# Sequence edits to a nanobody against a histidine-containing phosphotransfer protein

The target is a eukaryotic histidine-containing phosphotransfer protein.

Target sequence: MPAQYSDARSEEGSTGMPEFGDSIDLATFEQILEMDDDEDEREFSKSIVYDFFSQAETTFEKMDSNLESKDLDQLSALGHFLKGSSATLGLTKLKDSCEKIQHYGAHKDETGANVISDDNVCLKACGKLIKQAKEEFREAEKALRKFYHDE

Starting nanobody sequence: QVQLVESGGGLVQAGGSLRLSCAVSGRFARFANVGWFRQAPGKEREFVAGIELFDGTTYVADSAKGRFTISRDNAKNSVYLQMDSLKPEDTALYYCAATFILTEYGINDPSGYDYWGQGTQVTVSS

A model of the two together, with the target as the first chain:
Amino acid sequence: MPAQYSDARSEEGSTGMPEFGDSIDLATFEQILEMDDDEDEREFSKSIVYDFFSQAETTFEKMDSNLESKDLDQLSALGHFLKGSSATLGLTKLKDSCEKIQHYGAHKDETGANVISDDNVCLKACGKLIKQAKEEFREAEKALRKFYHDE
Amino acid sequence: QVQLVESGGGLVQAGGSLRLSCAVSGRFARFANVGWFRQAPGKEREFVAGIELFDGTTYVADSAKGRFTISRDNAKNSVYLQMDSLKPEDTALYYCAATFILTEYGINDPSGYDYWGQGTQVTVSS
């Protein structure tokens, strides 16, 4: 159906507003939006997303601390943790960067296929990826706060 | 509104099997973790098994290892607890629990779950 006749103007079609680009998989995020009782308020999805913002900020602080203490096992666990939450919301870029942190923390290359035994190589990669993940998080956070009208 | 609906409980003789089901009622939901817990009368609620739905990693309590298996069916949006070699001490009310966002609580901690079903009774006769 052409968009002009469909409910493209739909007040329920908030999924057509955001410029998520490729940082947020809309099909995945819409599954969370479908759980809202009221599209105008979206209390449920907003609470899930804003809880994730707090969780991510705390996790990045822990990553910084464990990078300084050179604790690759903890970096891998934190990467795994944030990857799972990011995947649930459709934050594809952040999920992918966290997966790479998980792999480097486990002495693997970014694909998880090849062993890297040198801790310093893994730590340097994690440091770069943590920086990248923070940027990807801020990009997604900005888009989501704009979506919920809470800039 | 999200509801978790357990089914598959009942009365069974020791050594028997049951399969519990946890289904999402209402609008579609994408959970991060699903856990099974149980509570016998006068006892504290205890962890039985859990699954991380992102990658399918499963966890089973020591008391149930080798006897219980947790699995999922994405097409039916359901999680199952296969209970084999049932014992009278498995008698309890079995709860399905879920959360959307991972927390610092482990998969075996009830505090890590935001949504709980009403429970399904499992009774194992000797």

Everything reported here is computed, the structures as well as the outcomes: each comparison rests on a structure prediction model's interface score, and no assay has been run.

## T103→G

The first edit replaces a threonine in CDR3 with glycine, removing the whole side chain. (Residues are numbered sequentially along each chain, not by an antibody scheme.) The model does not place the parent sequence on the target with confidence, so no contacts can be assigned to T103.

The mutant is predicted to bind about as well as the parent sequence, which is kept. G103 has no reliable placement either, so the contacts cannot say why the edit is neutral.

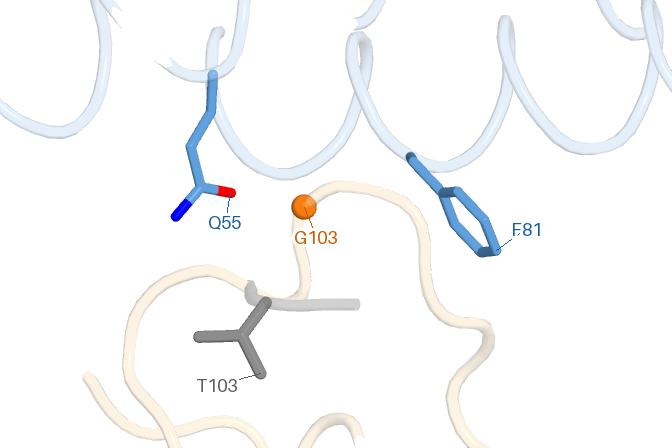
Close-up of T103→G, with the old side chain in gray, the new one in orange and target residues Q55 and F81 in blue. The close-ups each come from a single predicted structure, whose polar contacts are dashed; a bond that most other predictions lack is treated as absent in the text.

## F28→T

This edit is in CDR1, where a large aromatic residue gives way to a small, polar one. F28 has no dependable contacts to describe, because the parent sequence still lacks a confident pose.

The mutant is superior by the score, and T28 is carried forward. The model now gives a usable pose, with T28 lying loosely against target residues Q31, E34 and M35. A small hydroxyl side chain probably suits the polar Q31 and charged E34 better than a phenyl ring does.

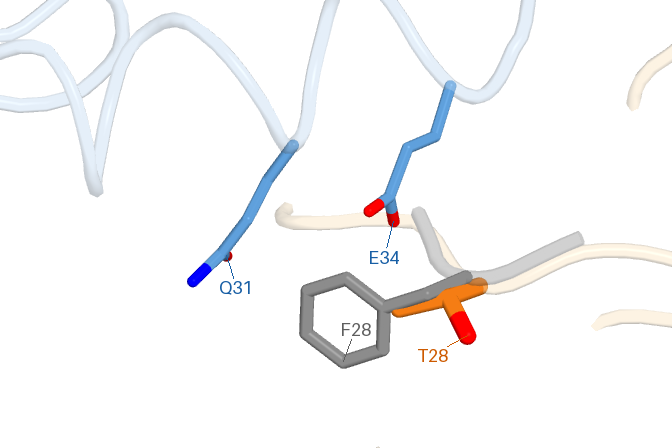
Close-up of F28→T beside target residues Q31 and E34.

## R27→Y

R27, next door in CDR1, is well connected in the parent sequence. Its side chain hydrogen-bonds to the backbone of target residues E34 and D36, rests on M35 and forms a salt bridge with D37. Tyrosine is uncharged, so the edit gives up the salt bridge.

The edit is predicted to leave binding essentially unchanged, and R27 stays. Y27 keeps only the contact with M35. Elsewhere, the binder's F100 gains a contact with T88 while R30 loses one with Q31. The salt bridge appears to contribute little here, perhaps because it lies in a solvent-exposed, acidic loop.

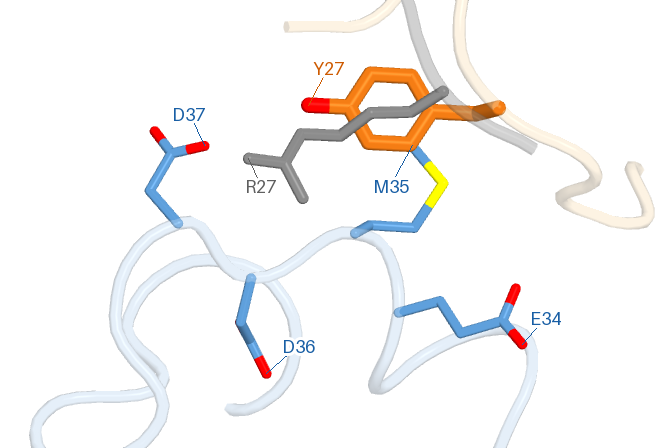
Close-up of R27→Y with target residues E34, M35, D36 and D37.

## A29→V

A29 sits in CDR1 with its small side chain against target residue M35. Valine is also hydrophobic, but bulkier.

The mutant is predicted to bind worse than the parent sequence, so A29 is retained. V29 still touches M35, but contacts are lost elsewhere: the binder's V2 leaves M35, and I101 leaves S85 and L89. The extra bulk may push neighboring parts of the binder out of place.

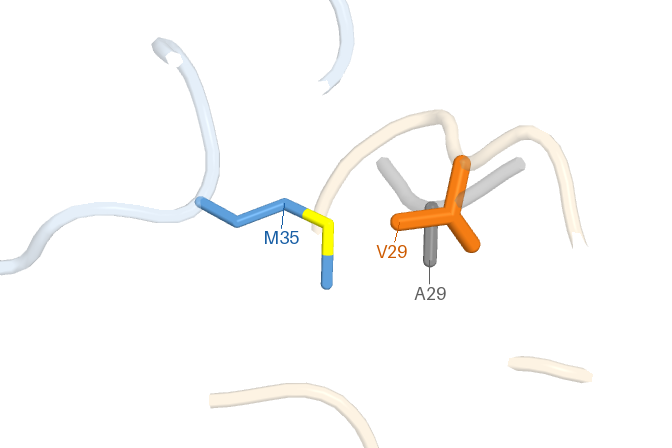
Close-up of A29→V at target residue M35.

## I101→L

I101, in CDR3, lies against target residues I48, S85 and L89. Leucine has the same number of carbons, branched one position further along the side chain.

This edit is predicted to stabilize the complex by a large margin, and L101 joins the parent sequence. The new side chain keeps I48 and S85, gives up L89, and adds D51, F52 and Q55. Leucine's different shape probably lets it fill this largely hydrophobic patch more fully.

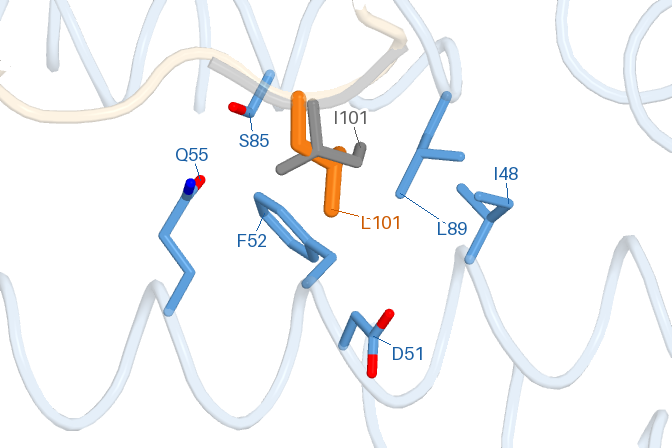
Close-up of I101→L among target residues I48, D51, F52, Q55, S85 and L89.

## E52→D

E52, in CDR2, hydrogen-bonds through its side chain to target residue H80. Aspartate keeps the negative charge on a shorter side chain.

The edit is predicted to impair binding, and E52 remains. D52 only grazes H80. The contacts of V2 with M35 and of F54 with A87 also disappear, as does the hydrogen bond from the backbone of F100 to T88. The likely reason is reach: aspartate is one carbon shorter.

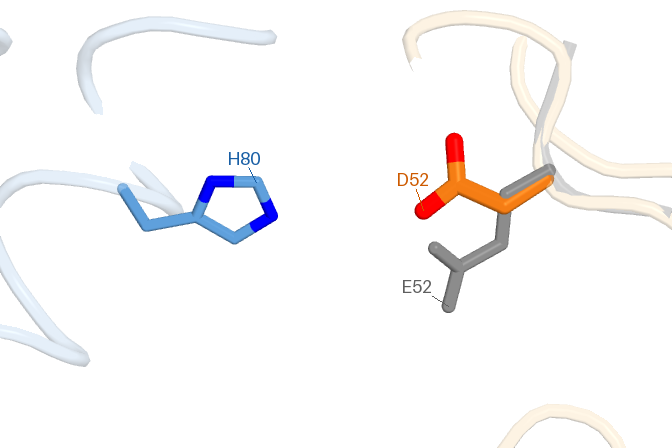
Close-up of E52→D at target residue H80, with the old binder laid onto the new pose.

## F54→R

F54, also in CDR2, places its aromatic ring against target residues K83, G84 and A87. Arginine is similarly large but positively charged.

The mutant is far inferior by the score, and F54 is kept. The model no longer finds a confident pose, so there are no new contacts to compare. Placing a positive charge near K83 is a plausible cause, as is the loss of the hydrophobic ring.

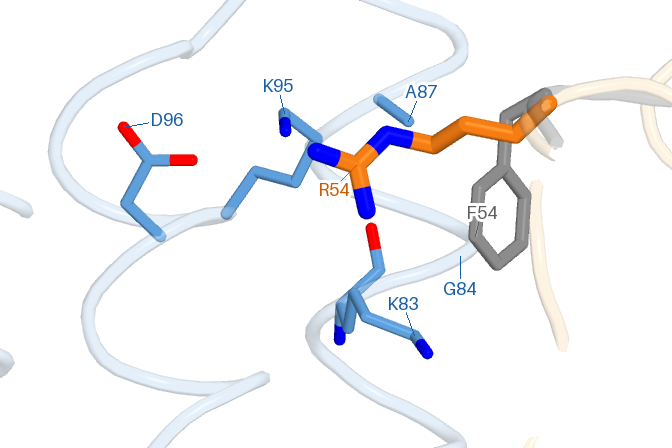
Close-up of F54→R near target residues K83, G84 and A87, with the variant laid onto the earlier design's pose.

## R30→H, F31→T and L102→R

Three edits arrive together. In CDR1, R30 touches target residue Q31 and F31 lies near T88. In CDR3, L102 rests on F81 and G84, while its backbone hydrogen-bonds to S85.

The triple mutant is predicted to destabilize the complex severely, and none of the edits is carried forward. Its placement on the target is no longer confident. Arginine in place of L102 puts a charge where a hydrophobic side chain met F81, which may contribute, but the trial cannot divide the loss among the three.

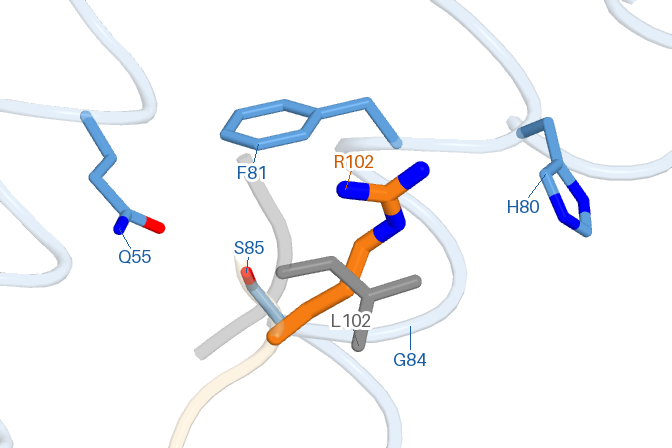
Close-up of L102→R with target residues Q55, H80, F81, G84 and S85.

## T57→R, F100→S and Y105→M

T57, in CDR2, and Y105, in CDR3, have no steady contact with the target. F100, in CDR3, is much more involved: it packs against target residues I32, M35, F44, I48 and T88, and its backbone hydrogen-bonds to T88.

The combination is predicted to improve binding, and all three edits enter the parent sequence. R57 comes loosely within range of H80 and Q102, S100 keeps only I48, and M105 touches nothing steadily. Meanwhile, the binder's R30 gains contact with I32 and side-chain hydrogen bonds to the backbone of A87 and T88. Replacing the bulky F100 may make room for R30, though the three edits are not separated here.

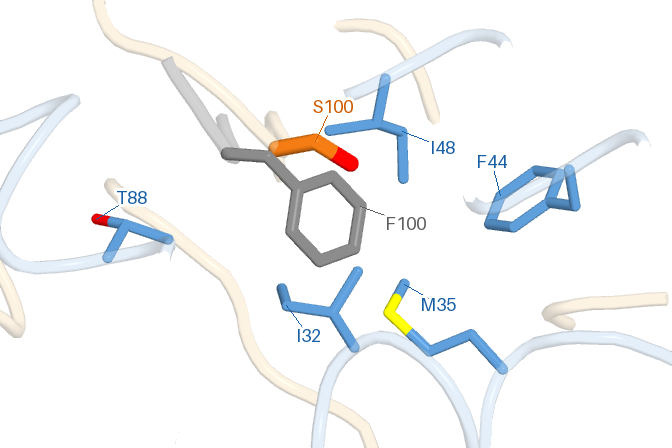
Close-up of F100→S with target residues I32, M35, F44, I48 and T88.

## R57→L

R57 is now tested on its own. Its contacts with H80 and Q102 are slight, and leucine removes its charge.

The mutant scores level with the parent sequence, which keeps R57. L57 still brushes H80 but no longer reaches Q102. With so little contact at stake, the charge at this position seems to matter little.

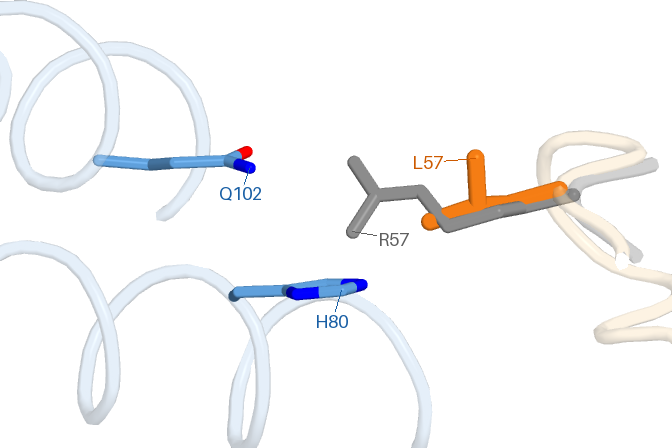
Close-up of R57→L near target residues H80 and Q102.

## Y115→N

Y115, late in CDR3, lays its aromatic ring on target residue F44. Asparagine is smaller and polar.

The edit is predicted to bind much worse, so Y115 stays. N115 has no steady target contact, and the whole pose shifts. R27 moves onto F44, and L102 gains F52 and S85, but A29 loses M35 and R30 loses T28 and I32. Asparagine probably cannot replace the aromatic contact with F44.

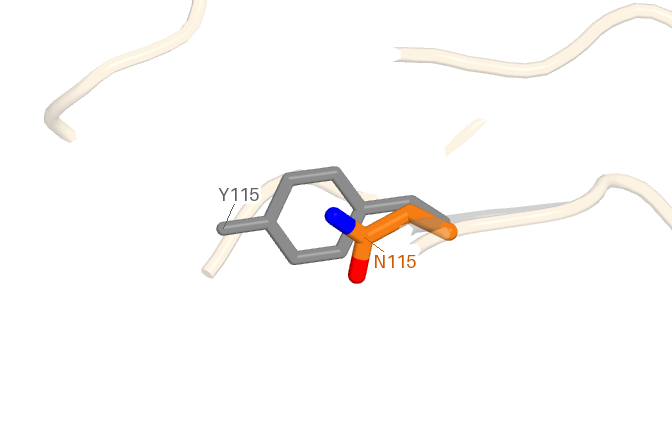
Close-up of Y115→N, with the old binder laid onto the new pose and no target residue close enough to be drawn.

## F31→Y

F31, in CDR1, packs against target residue M35. Tyrosine preserves the ring and adds one hydroxyl group.

Small as it is, the change is predicted to destabilize the complex strongly, and F31 is retained. No confident pose remains to show where Y31 goes. The added polar group may be poorly accommodated beside the hydrophobic M35.

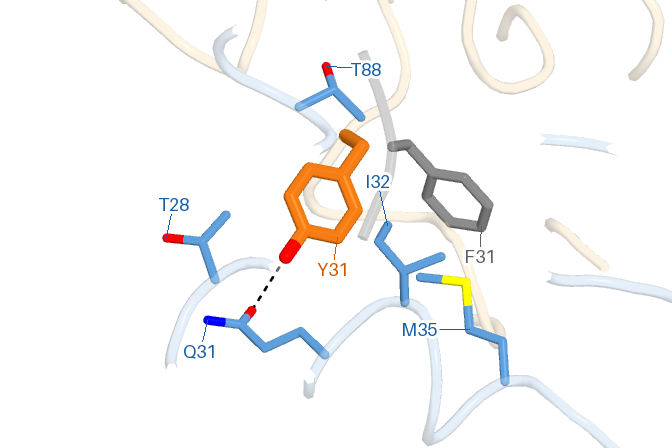
Close-up of F31→Y with target residues T28, Q31, I32, M35 and T88.

## R27→T, E52→D and F54→W

Each of these three residues has a clear role in the parent sequence. R27 hydrogen-bonds through its side chain to the backbone of E34 and M35 and pairs with D37. E52 hydrogen-bonds to H80, and F54 packs against H80, K83, G84 and A87.

By the score, the triple mutant is greatly inferior, and none of its edits is adopted. With the confident pose gone, no contacts can be read. Tryptophan's larger ring system may not fit where phenylalanine does, but the other two edits could equally be responsible.

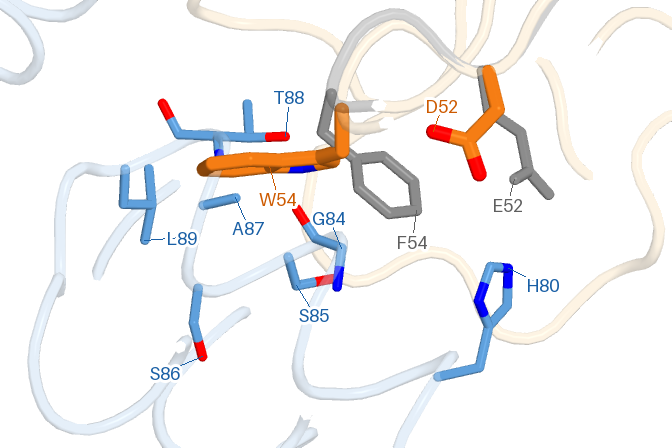
Close-up of F54→W and E52→D near target residues H80, G84 and A87, with the variant laid onto the earlier design's pose.

## T28→H, F54→K and L102→M

T28 makes light contact with E34 and M35. F54 packs against H80, K83, G84 and A87. L102 rests on F81 and G84, and its backbone hydrogen-bonds to Q55 and S85.

Together the edits are predicted to impair binding severely, and the parent sequence is unchanged. Again the model offers no confident pose. Lysine at 54 would bring a positive charge toward K83, a likely liability, although the separate effects remain unknown.

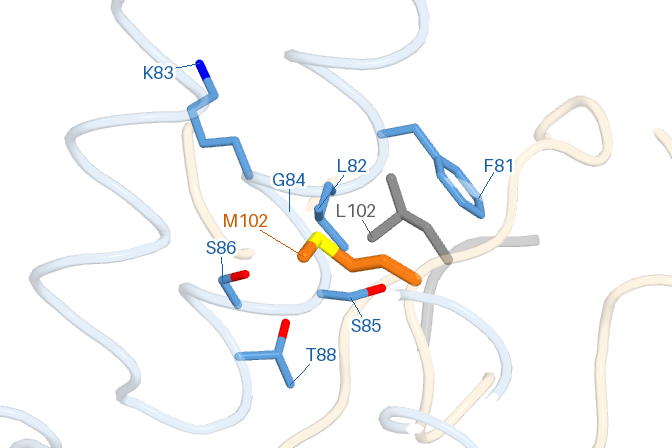
Close-up of L102→M near target residues F81, G84 and S85, with the variant laid onto the earlier design's pose.

## L102→S

Here L102 changes alone, from a hydrophobic side chain to a small hydroxyl-bearing one. The parent residue has the contacts just described: F81 and G84 through packing, Q55 and S85 through its backbone.

The mutant is predicted to bind better, and S102 is carried forward. The backbone hydrogen bonds and the contact with F81 persist, while G84 is lost. The serine side chain adds hydrogen bonds to the backbone of F81 and S85 and to S85 itself. These new polar interactions probably outweigh the lost hydrophobic contact.

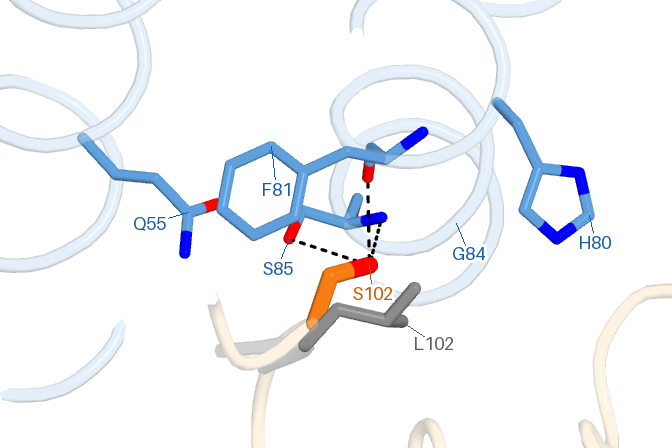
Close-up of L102→S with target residues Q55, H80, F81, G84 and S85.

## E52→D, S100→F and T103→V

E52 hydrogen-bonds to H80, S100 packs against I48, and T103 makes slight contact with F81. The edit at 100 restores the phenylalanine of the starting sequence.

This mutant is predicted to bind far worse, and all three edits are dropped. D52 loses H80, F100 meets M35 and F44 instead of I48, and V103 still only skims F81. R30 loses its hydrogen bond to the backbone of T88, F31 leaves M35, and A32 leaves T88. The bulk of F100 may disturb its CDR1 neighbors, but this combination cannot isolate it.

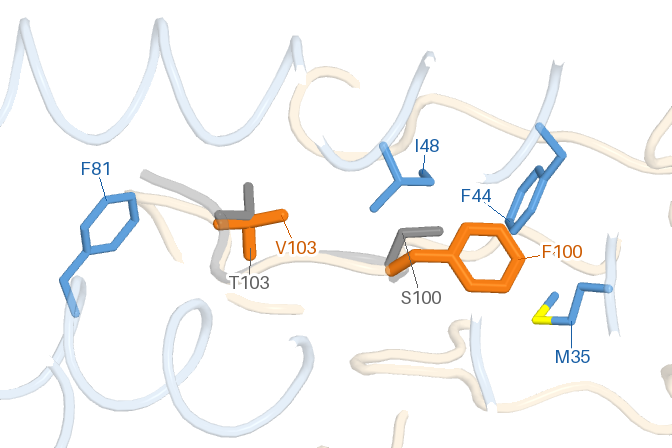
Close-up of S100→F and T103→V with target residues M35, F44, I48 and F81.

## S100→F

The same edit at position 100 is now made alone, starting from a serine that packs against I48.

It is predicted to destabilize the complex by a wide margin, so S100 stays. This happens even though F100 touches M35, F44 and I48 and its backbone hydrogen-bonds to T88. In exchange, R30 loses Q31 and I32, and F31 loses M35. The large ring probably gains its own contacts at the expense of those from CDR1.

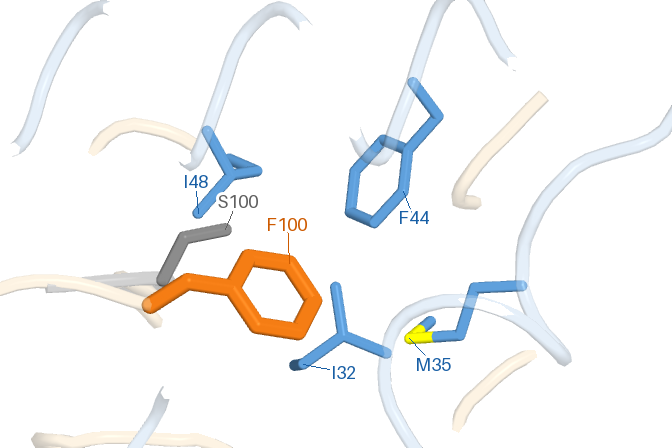
Close-up of S100→F with target residues I32, M35, F44 and I48.

## E52→D, S100→F and M105→G

The last combination again alters E52, which bonds to H80, and S100, which packs against I48. It also replaces M105, which has no steady target contact, with glycine.

The mutant is much inferior by the score, and the parent sequence stands. D52 keeps its hydrogen bond to H80, so losing that bond cannot explain this result. F100 again reaches M35, F44 and I48, with a backbone hydrogen bond to T88, while G105 touches nothing steadily. R27 gains M35, and T28 gains E34 and a side-chain hydrogen bond to the backbone of Q31. V2 loses F44, A29 loses M35, and R30 loses T28. The outcome agrees with that of S100→F alone.

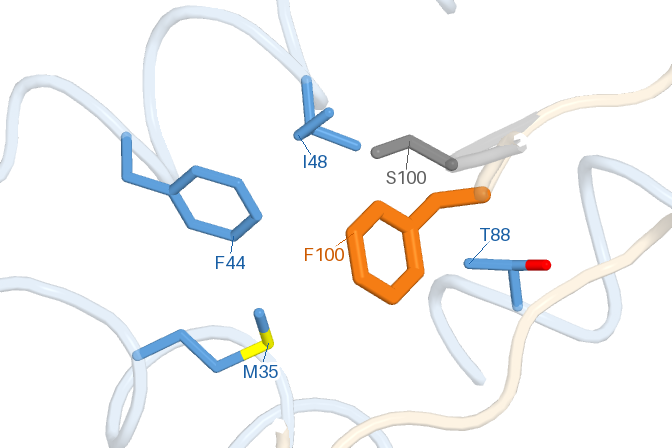
Close-up of S100→F with target residues M35, F44, I48 and T88.

## The final sequence

The best sequence overall carries F28→T, T57→R, F100→S, L101 in place of I101, L102→S and Y105→M. It is predicted to bind far better than the starting nanobody, and its modelled interface is confident.

Final nanobody sequence: QVQLVESGGGLVQAGGSLRLSCAVSGRTARFANVGWFRQAPGKEREFVAGIELFDGRTYVADSAKGRFTISRDNAKNSVYLQMDSLKPEDTALYYCAATSLSTEMGINDPSGYDYWGQGTQVTVSS

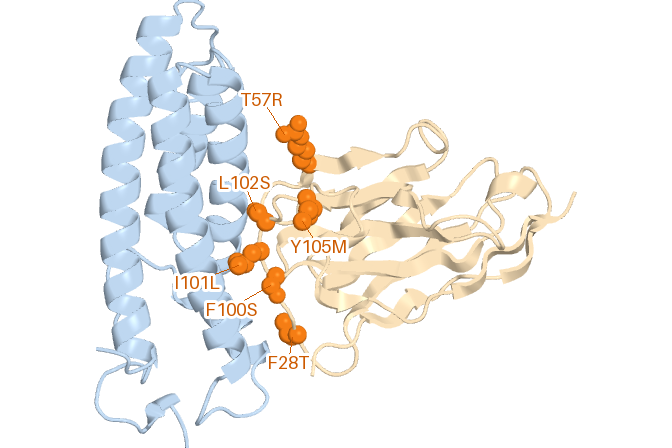
The whole final complex, with the target in pale blue, the binder in pale orange and the side chains that differ from the start as orange spheres.

## What this target wants from a binder

The predictions favor a hydrophobic core flanked by well-placed polar contacts. In CDR3, leucine at 101 suits the patch around I48, D51, F52, S85 and L89 better than isoleucine does. An aromatic residue at 115 covers F44, and asparagine there is a poor substitute. In CDR2, phenylalanine at 54 meets H80, K83, G84 and A87. Arginine fails there on its own, while lysine and tryptophan appear only in losing combinations.

Size matters as much as polarity. Serine is favored at 100, where phenylalanine makes more contacts of its own yet scores far worse, and at 102, where it hydrogen-bonds around F81 and S85. In CDR1, threonine at 28 is preferred to phenylalanine, alanine at 29 to valine, and phenylalanine at 31 to tyrosine.

Among the charged positions, glutamate at 52 is favored over aspartate for reaching H80, although the shorter residue can sometimes make the same bond. R30 bridges T28, Q31, I32, A87 and T88 in the final model, but it has been changed only alongside other residues. E104 pairs with K62 and remains untested. R27 pairs with D37, yet tyrosine does about as well in an early parent sequence. Position 57 tolerates leucine in place of arginine, and 103 tolerates glycine in the starting sequence, so neither looks decisive.

The predictions therefore advise against positive charge at 54 near K83, added bulk at 29 or 100, and loss of the aromatic ring at 115. They also suggest judging an edit by what its neighbors lose as well as by what the new side chain touches.